Reading a minibinder's interface with a peptidase C39 domain protein

The starting design is a 63-residue minibinder that lays its second and third helices against a peptidase C39 domain-containing protein from Acidobacteriaceae. Structures and binding effects here all come from computation, and none has been measured.

Target sequence: MKFPEWWTAPEELLDLDGHCGPIAAWSVLNYFGKSFTTAQIISACRHTKRYGVFAVHLAAGLKELGLQVSFHTEPDNDIGSFEMRGYRRLKRLGVPVENAIDLSDLLTLRRRRQIPIVLYDTPSESGHFSIILGTSRGMLRLAEGKLLPREEFIAAWTAPRILRQCVFAWV

Starting binder: MKMTREDFEALVRRTEGDDELAYRAYTLAIVQLLRQGDPELKRLAHEEWRAAKERYRDRRLAQ

The two are predicted to dock like this:
């Protein structure tokens, strides 16, 4: 099984404002051989034009679409009502909410075929979703086809608004 | 090996005027502060990191 190239995502997803969550969901579903319409993926993720996708809703959406899922986060002291509905979705779906993990643990789970969708800051975005596909000499290989130094990822992932959030998906 | 507040403040002065350098330097500082278990100084470093990131982004967009 191979991850689809990020830029081969359906045009309807590529054209969304805040599209990285739905594209990450599409990529993981395709990796596991599951086929859904773009409308199904967008709806399952609870994408909004204003905020894109919250990680908690992404996790819930992937579970609804037939994957096994876990969600890892630091404690969040500022949860709005829409995001709180995401936590209630996870509880109803039986998706575990776990403590945040470090990068070493994330890479261990990845080697066990649990696919990590990560949220992190970039210079151009506050909160960007990607998938860690592998490692190379202090670099992380990301689904968009770029290499990111581990230190830059760790800083961006542990940022206060990011809370080291990660969604694992498997079958 | 431990970064103190004084060490971080010196880093801020040393990178003054170069937002890309500041962003990269603060990235490494944050990793060190996470490793040494200093969440208060890490929070302050993230504030400087975010400010440098935004200035670096804004300067690139103005070009």
């Amino acid at each position: 099984m191979k991850f689809p190239e990020w830029w081969t995502a359906p045009e309807e997803l590529l054209d969304l404002d805040g599209h990285c969550g739905p594209i990450a969901a599409w990529s993981v579903l395709n990796y596991f051989g599951k086929s859904f319409t773009t409308a199904q993926i967008i709806s399952a993720c609870r994408h909004t034009k204003r905020y894109g996708v919250f990680a908690v809703h992404l996790a819930a959406g992937l579970k609804e679409l037939g994957l096994q899922v876990s969600f890892h986060t630091e404690p969040d002291n500022d949860i709005g009502s829409f995001e709180m509905r995401g936590y209630r979705r996870l509880k109803r779906l039986g998706v575990p909410v776990e403590n945040a993990i470090d990068l070493s643990d994330l890479l261990t789970l990845r080697r066990r075929r649990q696919i990590p969708i990560v949220l992190y800051d970039t210079p151009s975005e506050s909160g960007h979703f990607s998938i860690i596909l592998g490692t190379s000499r202090g670099m992380l290989r990301l689904a968009e086809g770029k290499l990111l130094p581990r230190e830059e990822f760790i800083a961006a992932w542990t940022a206060p608004r990011i809370l080291r959030q990660c969604v694992f998906a498997w079958v | 090996m431990k970064m103190t507040r004084e060490d971080f403040e010196a880093l801020v002065r040393r990178t003054e005027g170069d937002d890309e350098l500041a962003y990269r330097a603060y990235t490494l500082a944050i990793v060190q502060l996470l490793r040494q278990g200093d969440p208060e100084l890490k929070r302050l470093a993230h504030e400087e990191w975010r400010a440098a990131k935004e200035r670096y982004r804004d300067r690139r967009l103005a070009q």

On the binder's second helix, Y23, T27, L28, I30 and V31 cover a target helix bearing E151, E152, I154 and A155. On the third, K42 hydrogen-bonds to the target's T158, H46 and W49 rest around A155, and K53 and R57 reach a loop at P123. Binder R50 sits near the target's similarly charged R161. Throughout, residues numbered 63 or lower are the binder's and higher ones are the target's. Each mutant is built on and compared with the current lead, initially this design.

The first mutant, K53G, has a favorable predicted effect on binding. The lysine lies against the target's P123, whereas glycine hardly reaches it, so the lost contact does not explain the gain. Possibly removing a long side chain lets the helix settle closer to the loop. K53G becomes the current lead.

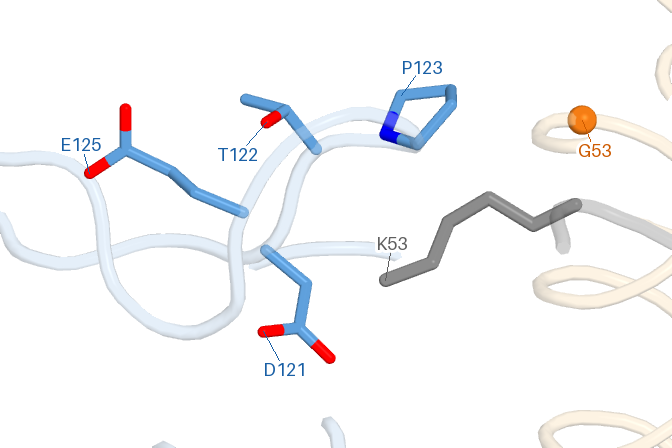
K53G beside target D121, T122, P123 and E125, with the old side chain in gray, the new one in orange and target residues in blue. Only one of the repeated predictions is pictured each time, with dashes for its possible hydrogen bonds; the text follows the consensus of the predictions, so the two can differ.

With R50K, modelled engagement of the target stays about the same. In the current lead, arginine forms a salt bridge with D121, hydrogen-bonds to the T122 backbone and touches S126. Lysine instead bonds to the backbone of T122 and E125, apparently an even trade. The lead keeps arginine.

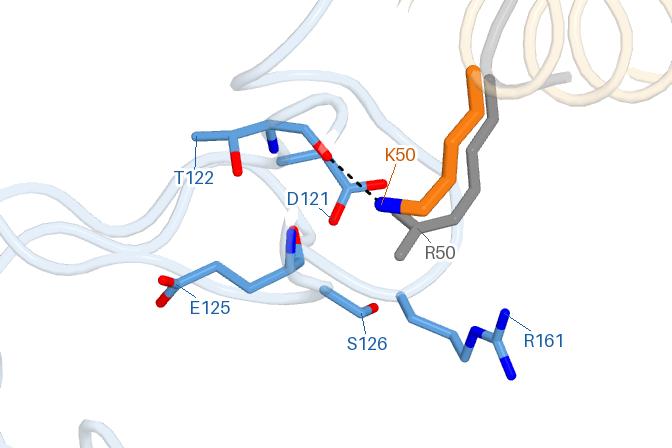
R50K with target D121, T122, E125, S126 and R161.

There is reason to expect that R50N with R57Y makes binding neither stronger nor weaker. Asparagine only grazes D121, while tyrosine replaces R57's hydrogen bond to the P123 backbone with packing against that proline and stays on S124. Either these polar contacts matter little or the changes offset each other. Neither is kept.

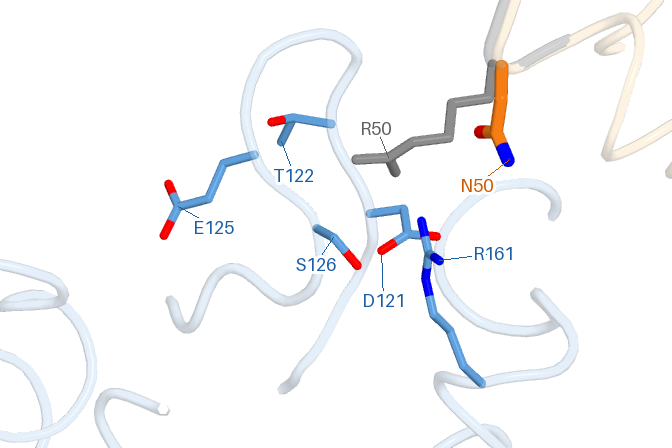
R50N with target D121, T122, E125, S126 and R161.

K42A is expected to lower affinity. Lysine hydrogen-bonds to T158, including its backbone, and alanine makes no lasting contact. A long side chain with a hydrogen-bond donor seems useful here, where the target helix ends, and K42 stays.

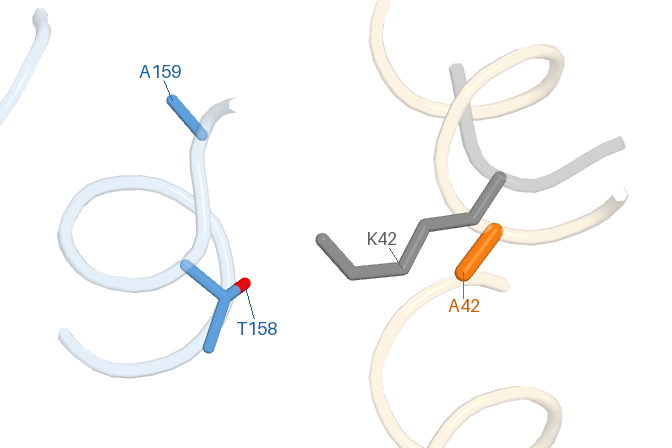
K42A near target T158 and A159.

The predicted effect of T27N is strongly unfavorable. Threonine nestles against E151 and E152, but the mutant cannot be placed reliably on the target. Asparagine is more polar and differently branched, so it may fit poorly in a spot that suits threonine.

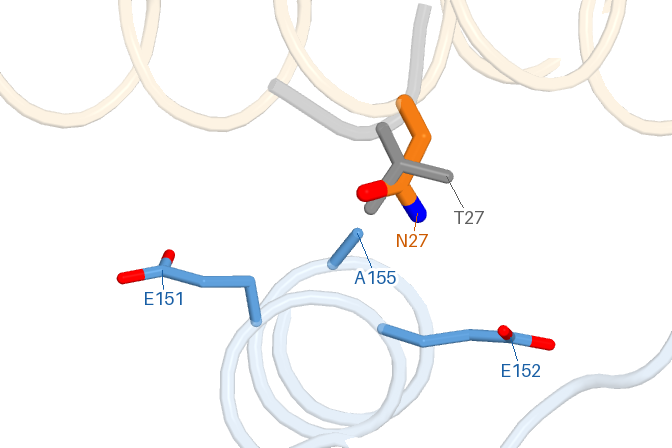
T27N near target E151, E152 and A155.

Modelled engagement wanes with L28A and G53Y together. Alanine gives up most of leucine's contact with E151. Tyrosine restores packing on P123 at position 53, while R57 loses S124. Lost packing at 28 or renewed bulk at 53 could be responsible, and both are dropped.

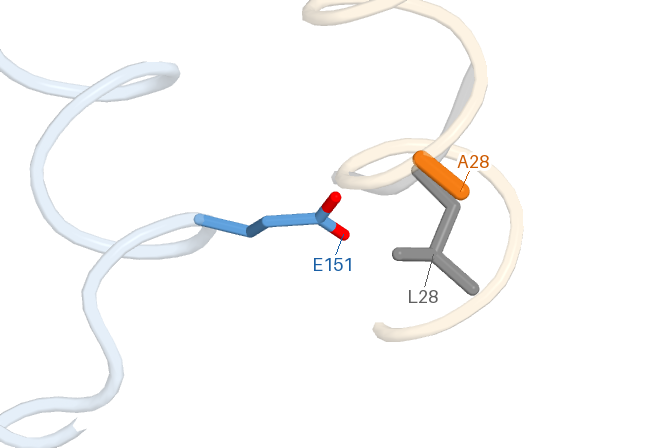
L28A beside target E151.

L28P can be expected to make binding much weaker. Proline, like alanine, scarcely reaches the E151 that leucine covers. It also lacks the backbone NH a helix needs, so it probably disturbs the segment carrying the neighboring interface residues.

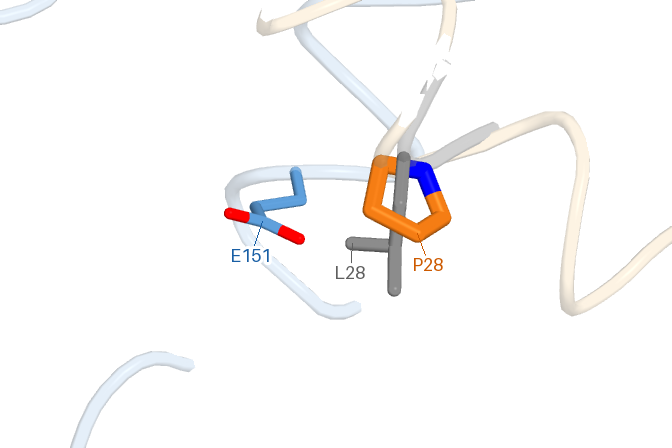
L28P beside target E151.

Y23H with K42M is expected to lower affinity sharply. Tyrosine in the current lead lies against P123 and E152 and hydrogen-bonds to the latter, while the shorter histidine only brushes them. Methionine cannot reproduce lysine's bonds to T158, and L28 comes off E151. With both helices losing contacts, the cost cannot be assigned to one substitution.

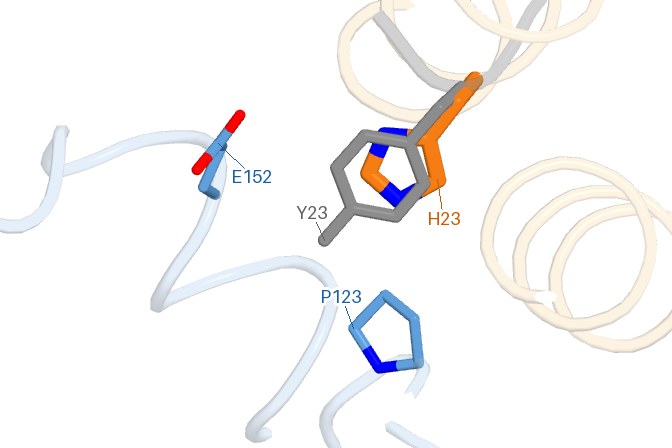
Y23H with target P123 and E152.

For V31M with K42T, the computed effect is strongly unfavorable. Methionine still lies on E151 and I154, as valine does, but threonine holds no stable contact in place of lysine's bonds to T158. H46 gains a hydrogen bond to the A155 backbone and L28 loses E151. The drop exceeds that of K42A, so the longer residue at 31 may contribute.

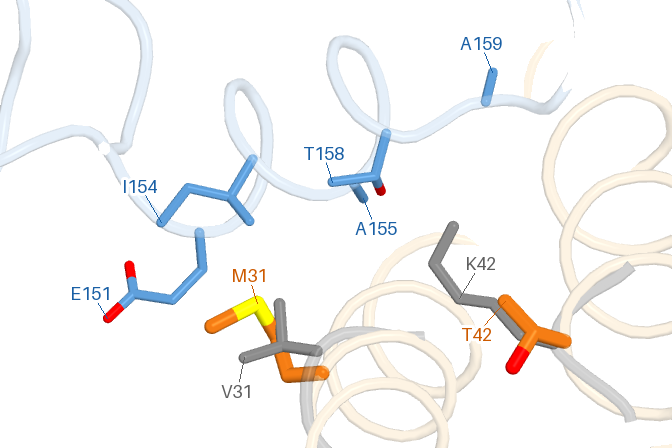
V31M and K42T with target E151, I154, A155, T158 and A159.

Predicted engagement falls steeply with Y23F and V31E, and no dependable binding arrangement emerges. Phenylalanine lacks the hydroxyl that tyrosine offers to E152, and glutamate puts a negative charge where valine meets E151 and I154. Either could hurt, though this remains chemical inference.

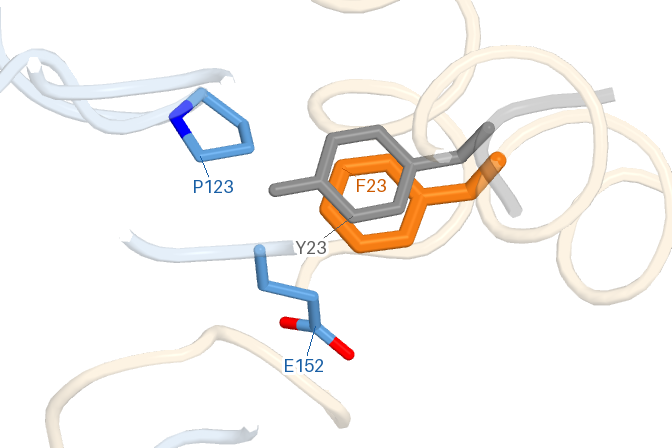
Y23F with target P123 and E152.

There is reason to expect that V31S alone makes binding much weaker. The mutant's position on the target is uncertain, but serine plainly lacks the methyl groups valine presents to I154 and E151. This suggests that the site needs nonpolar packing, even beside a glutamate.

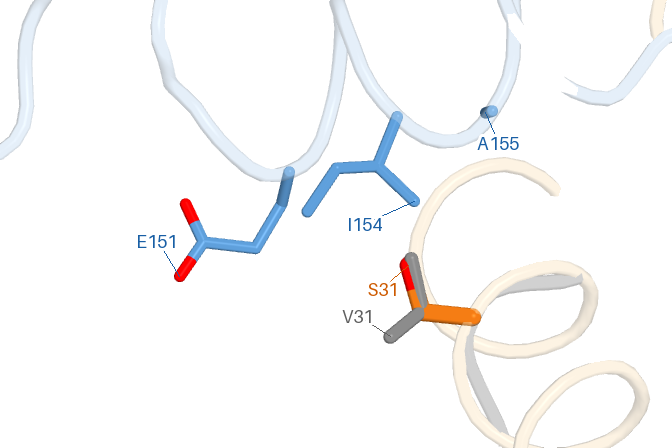
V31S near target E151, I154 and A155.

L34F with E54L is expected to raise affinity. Phenylalanine keeps leucine's contact with T158 and extends to R164, while leucine at 54 keeps the glutamate's contact with P123 and adds S124. H46 gains a bond to the A155 backbone and W49 reaches P123. R57 leaves S124, and K42 retains only its backbone bond to T158. Broader nonpolar coverage plausibly explains the gain, though the substitutions cannot be credited separately. Both join K53G in the current lead.

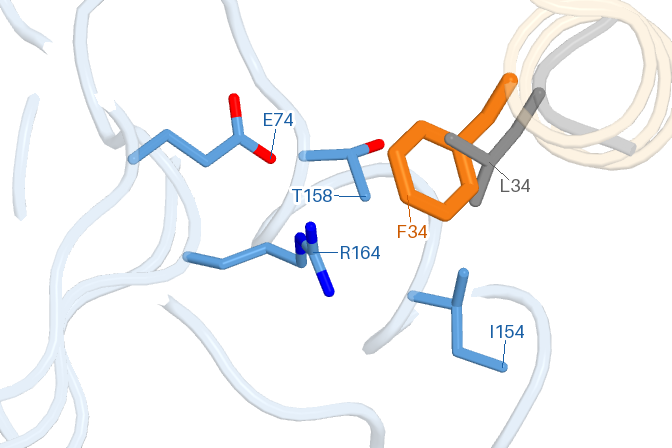
L34F with target E74, I154, T158 and R164.

The predicted effect of K42E with R43W is strongly unfavorable, and the complex has no trustworthy arrangement. Glutamate cannot donate lysine's hydrogen bond to the T158 backbone, and tryptophan brings a bulky ring where arginine lies against P160. The result agrees with the other replacements of K42, though tryptophan may share the blame.

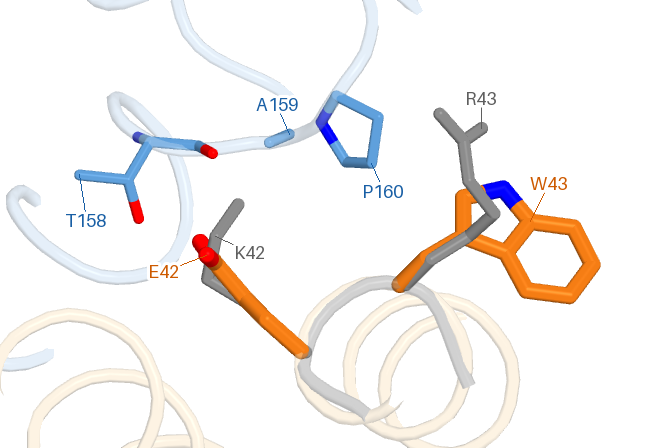
K42E and R43W laid onto the earlier design's pose, near target T158, A159 and P160.

Modelled engagement intensifies with F34Y and R50K. Tyrosine adds I154 to the ring's contacts with T158 and R164. Lysine preserves the D121 salt bridge and P123 packing but gives up arginine's backbone bonds to the loop. Salt bridges appear from R35 to D102 and from K42 to E74, and W49 gains A155 while leaving D121. R50K alone made little difference earlier, which points toward tyrosine, but that was in a different background. Both enter the current lead.

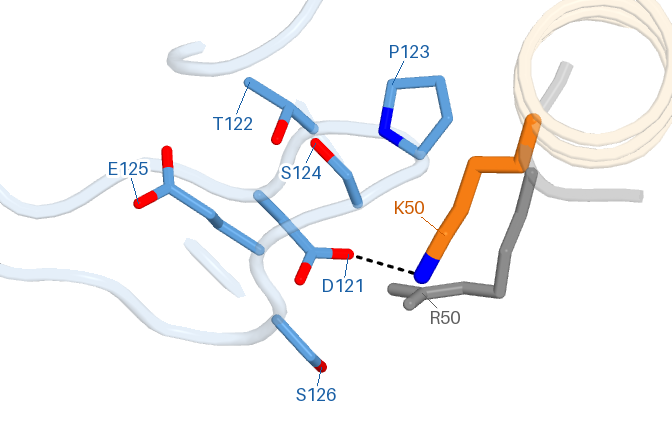
R50K with the target loop from D121 to S126.

T27M can be expected to make binding much weaker. As with asparagine, the mutant finds no reliable placement, so its contacts offer no explanation. Since polar and nonpolar replacements both fare badly, threonine's compact shape against E151 and E152 is probably what matters.

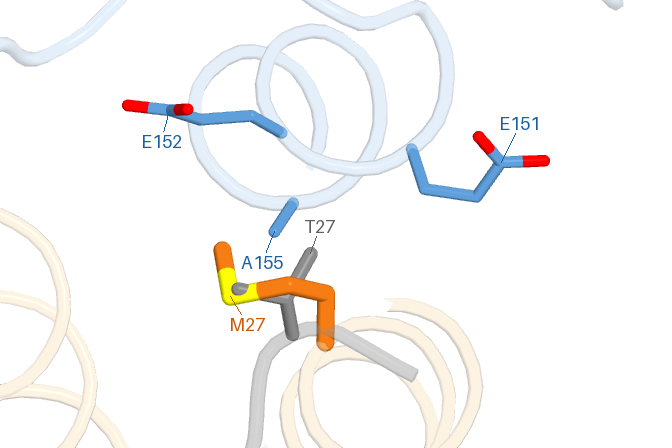
T27M near target E151, E152 and A155.

I30D with K50E is expected to lower affinity greatly, and the binding arrangement becomes uncertain. Aspartate puts a charge where isoleucine covers A155, and glutamate turns the salt-bridge partner of D121 into a like charge. Poor burial and repulsion are both plausible causes.

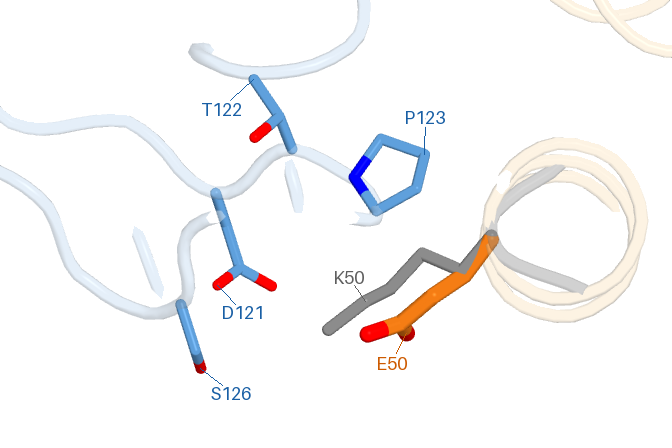
K50E laid onto the earlier design's pose, near target D121, T122, P123 and S126.

Y34N with L54T has an unfavorable predicted effect. Asparagine hydrogen-bonds to T158 but abandons I154 and R164, and threonine trades packing on P123 for a bond to its backbone. K50 and R57 also gain hydrogen bonds, while W49 shifts from P123 to D121 and the salt bridges to D102 and E74 disappear. The new polar contacts apparently do not repay these losses, so the lead is unchanged.

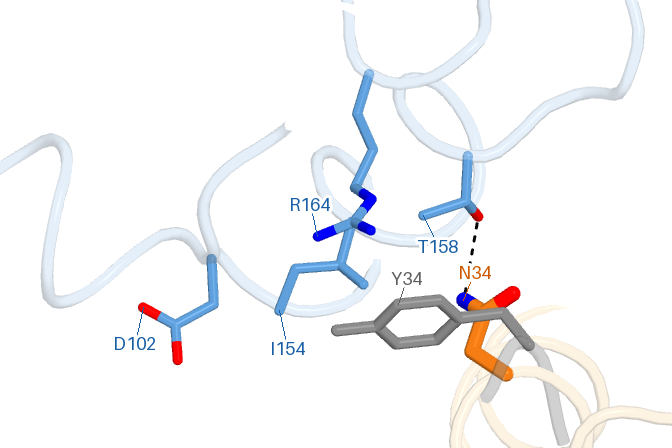
Y34N with target D102, I154, T158 and R164.

Predicted engagement drops sharply with Y23K and W49Q, leaving no credible placement of the binder. In the current lead, tyrosine spans P123 and E152, and tryptophan spans T122, P123, A155 and A156. Both rings thus link the target's loop to its helix, a job flexible polar side chains probably cannot do.

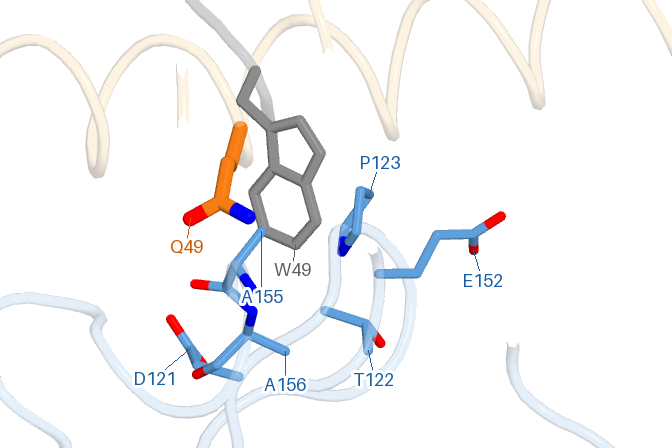
W49Q laid onto the earlier design's pose, near target D121, T122, P123, E152, A155 and A156.

There is reason to expect that V31R with R43K makes binding much weaker. Arginine at 31 forms a salt bridge with E151 but loses valine's packing on E151 and I154. Position 43 hardly touches P160 before or after, so 31 is the likelier cause. A complementary charge seems a poor substitute for a close nonpolar fit.

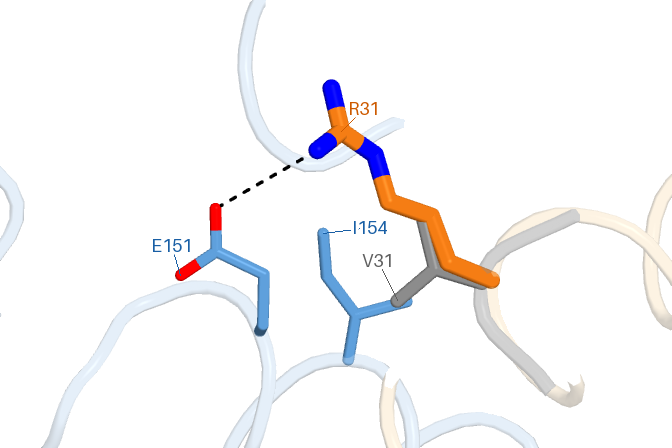
V31R with target E151 and I154.

The best design overall therefore carries L34Y, R50K, K53G and E54L relative to the start. It is predicted to bind far better, and its interface is modelled with confidence.

Final binder: MKMTREDFEALVRRTEGDDELAYRAYTLAIVQLYRQGDPELKRLAHEEWKAAGLRYRDRRLAQ

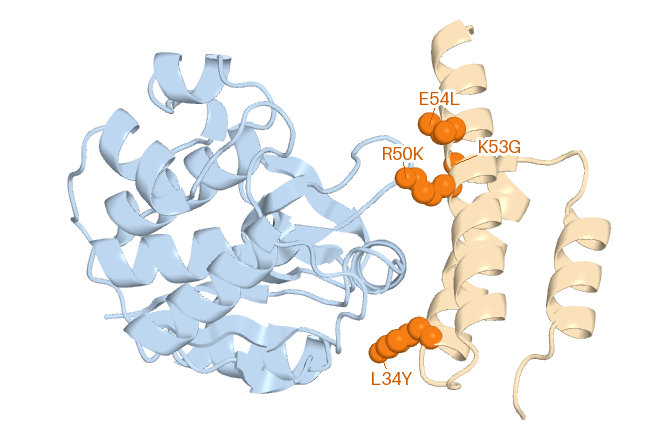
The whole final complex, with the target in pale blue, the binder in pale orange and side chains that differ from the start as orange spheres.

For this target, the predictions favor close packing along the helix from E151 to T158. That means compact T27 and V31, helix-compatible L28 and nonpolar I30, with an aromatic ring at 34, here tyrosine, reaching I154, T158 and R164. Y23 and W49 bridge that helix and the P123 loop, while H46 packs and hydrogen-bonds around the helix's end. Beside the loop, glycine at 53 and leucine at 54 are favored, although leucine's share, like that of several residues changed only in pairs, is less certain.

Around this core, the predictions favor lysine at 42 for the T158 backbone and E74. R35 meets D102, and K50 meets D121 at a position that appears more tolerant. They argue against proline at 28, larger residues at 27, polar or charged residues at 31, and probably acidic residues at 30, 42 and 50 or giving up ring packing just to add a hydrogen bond.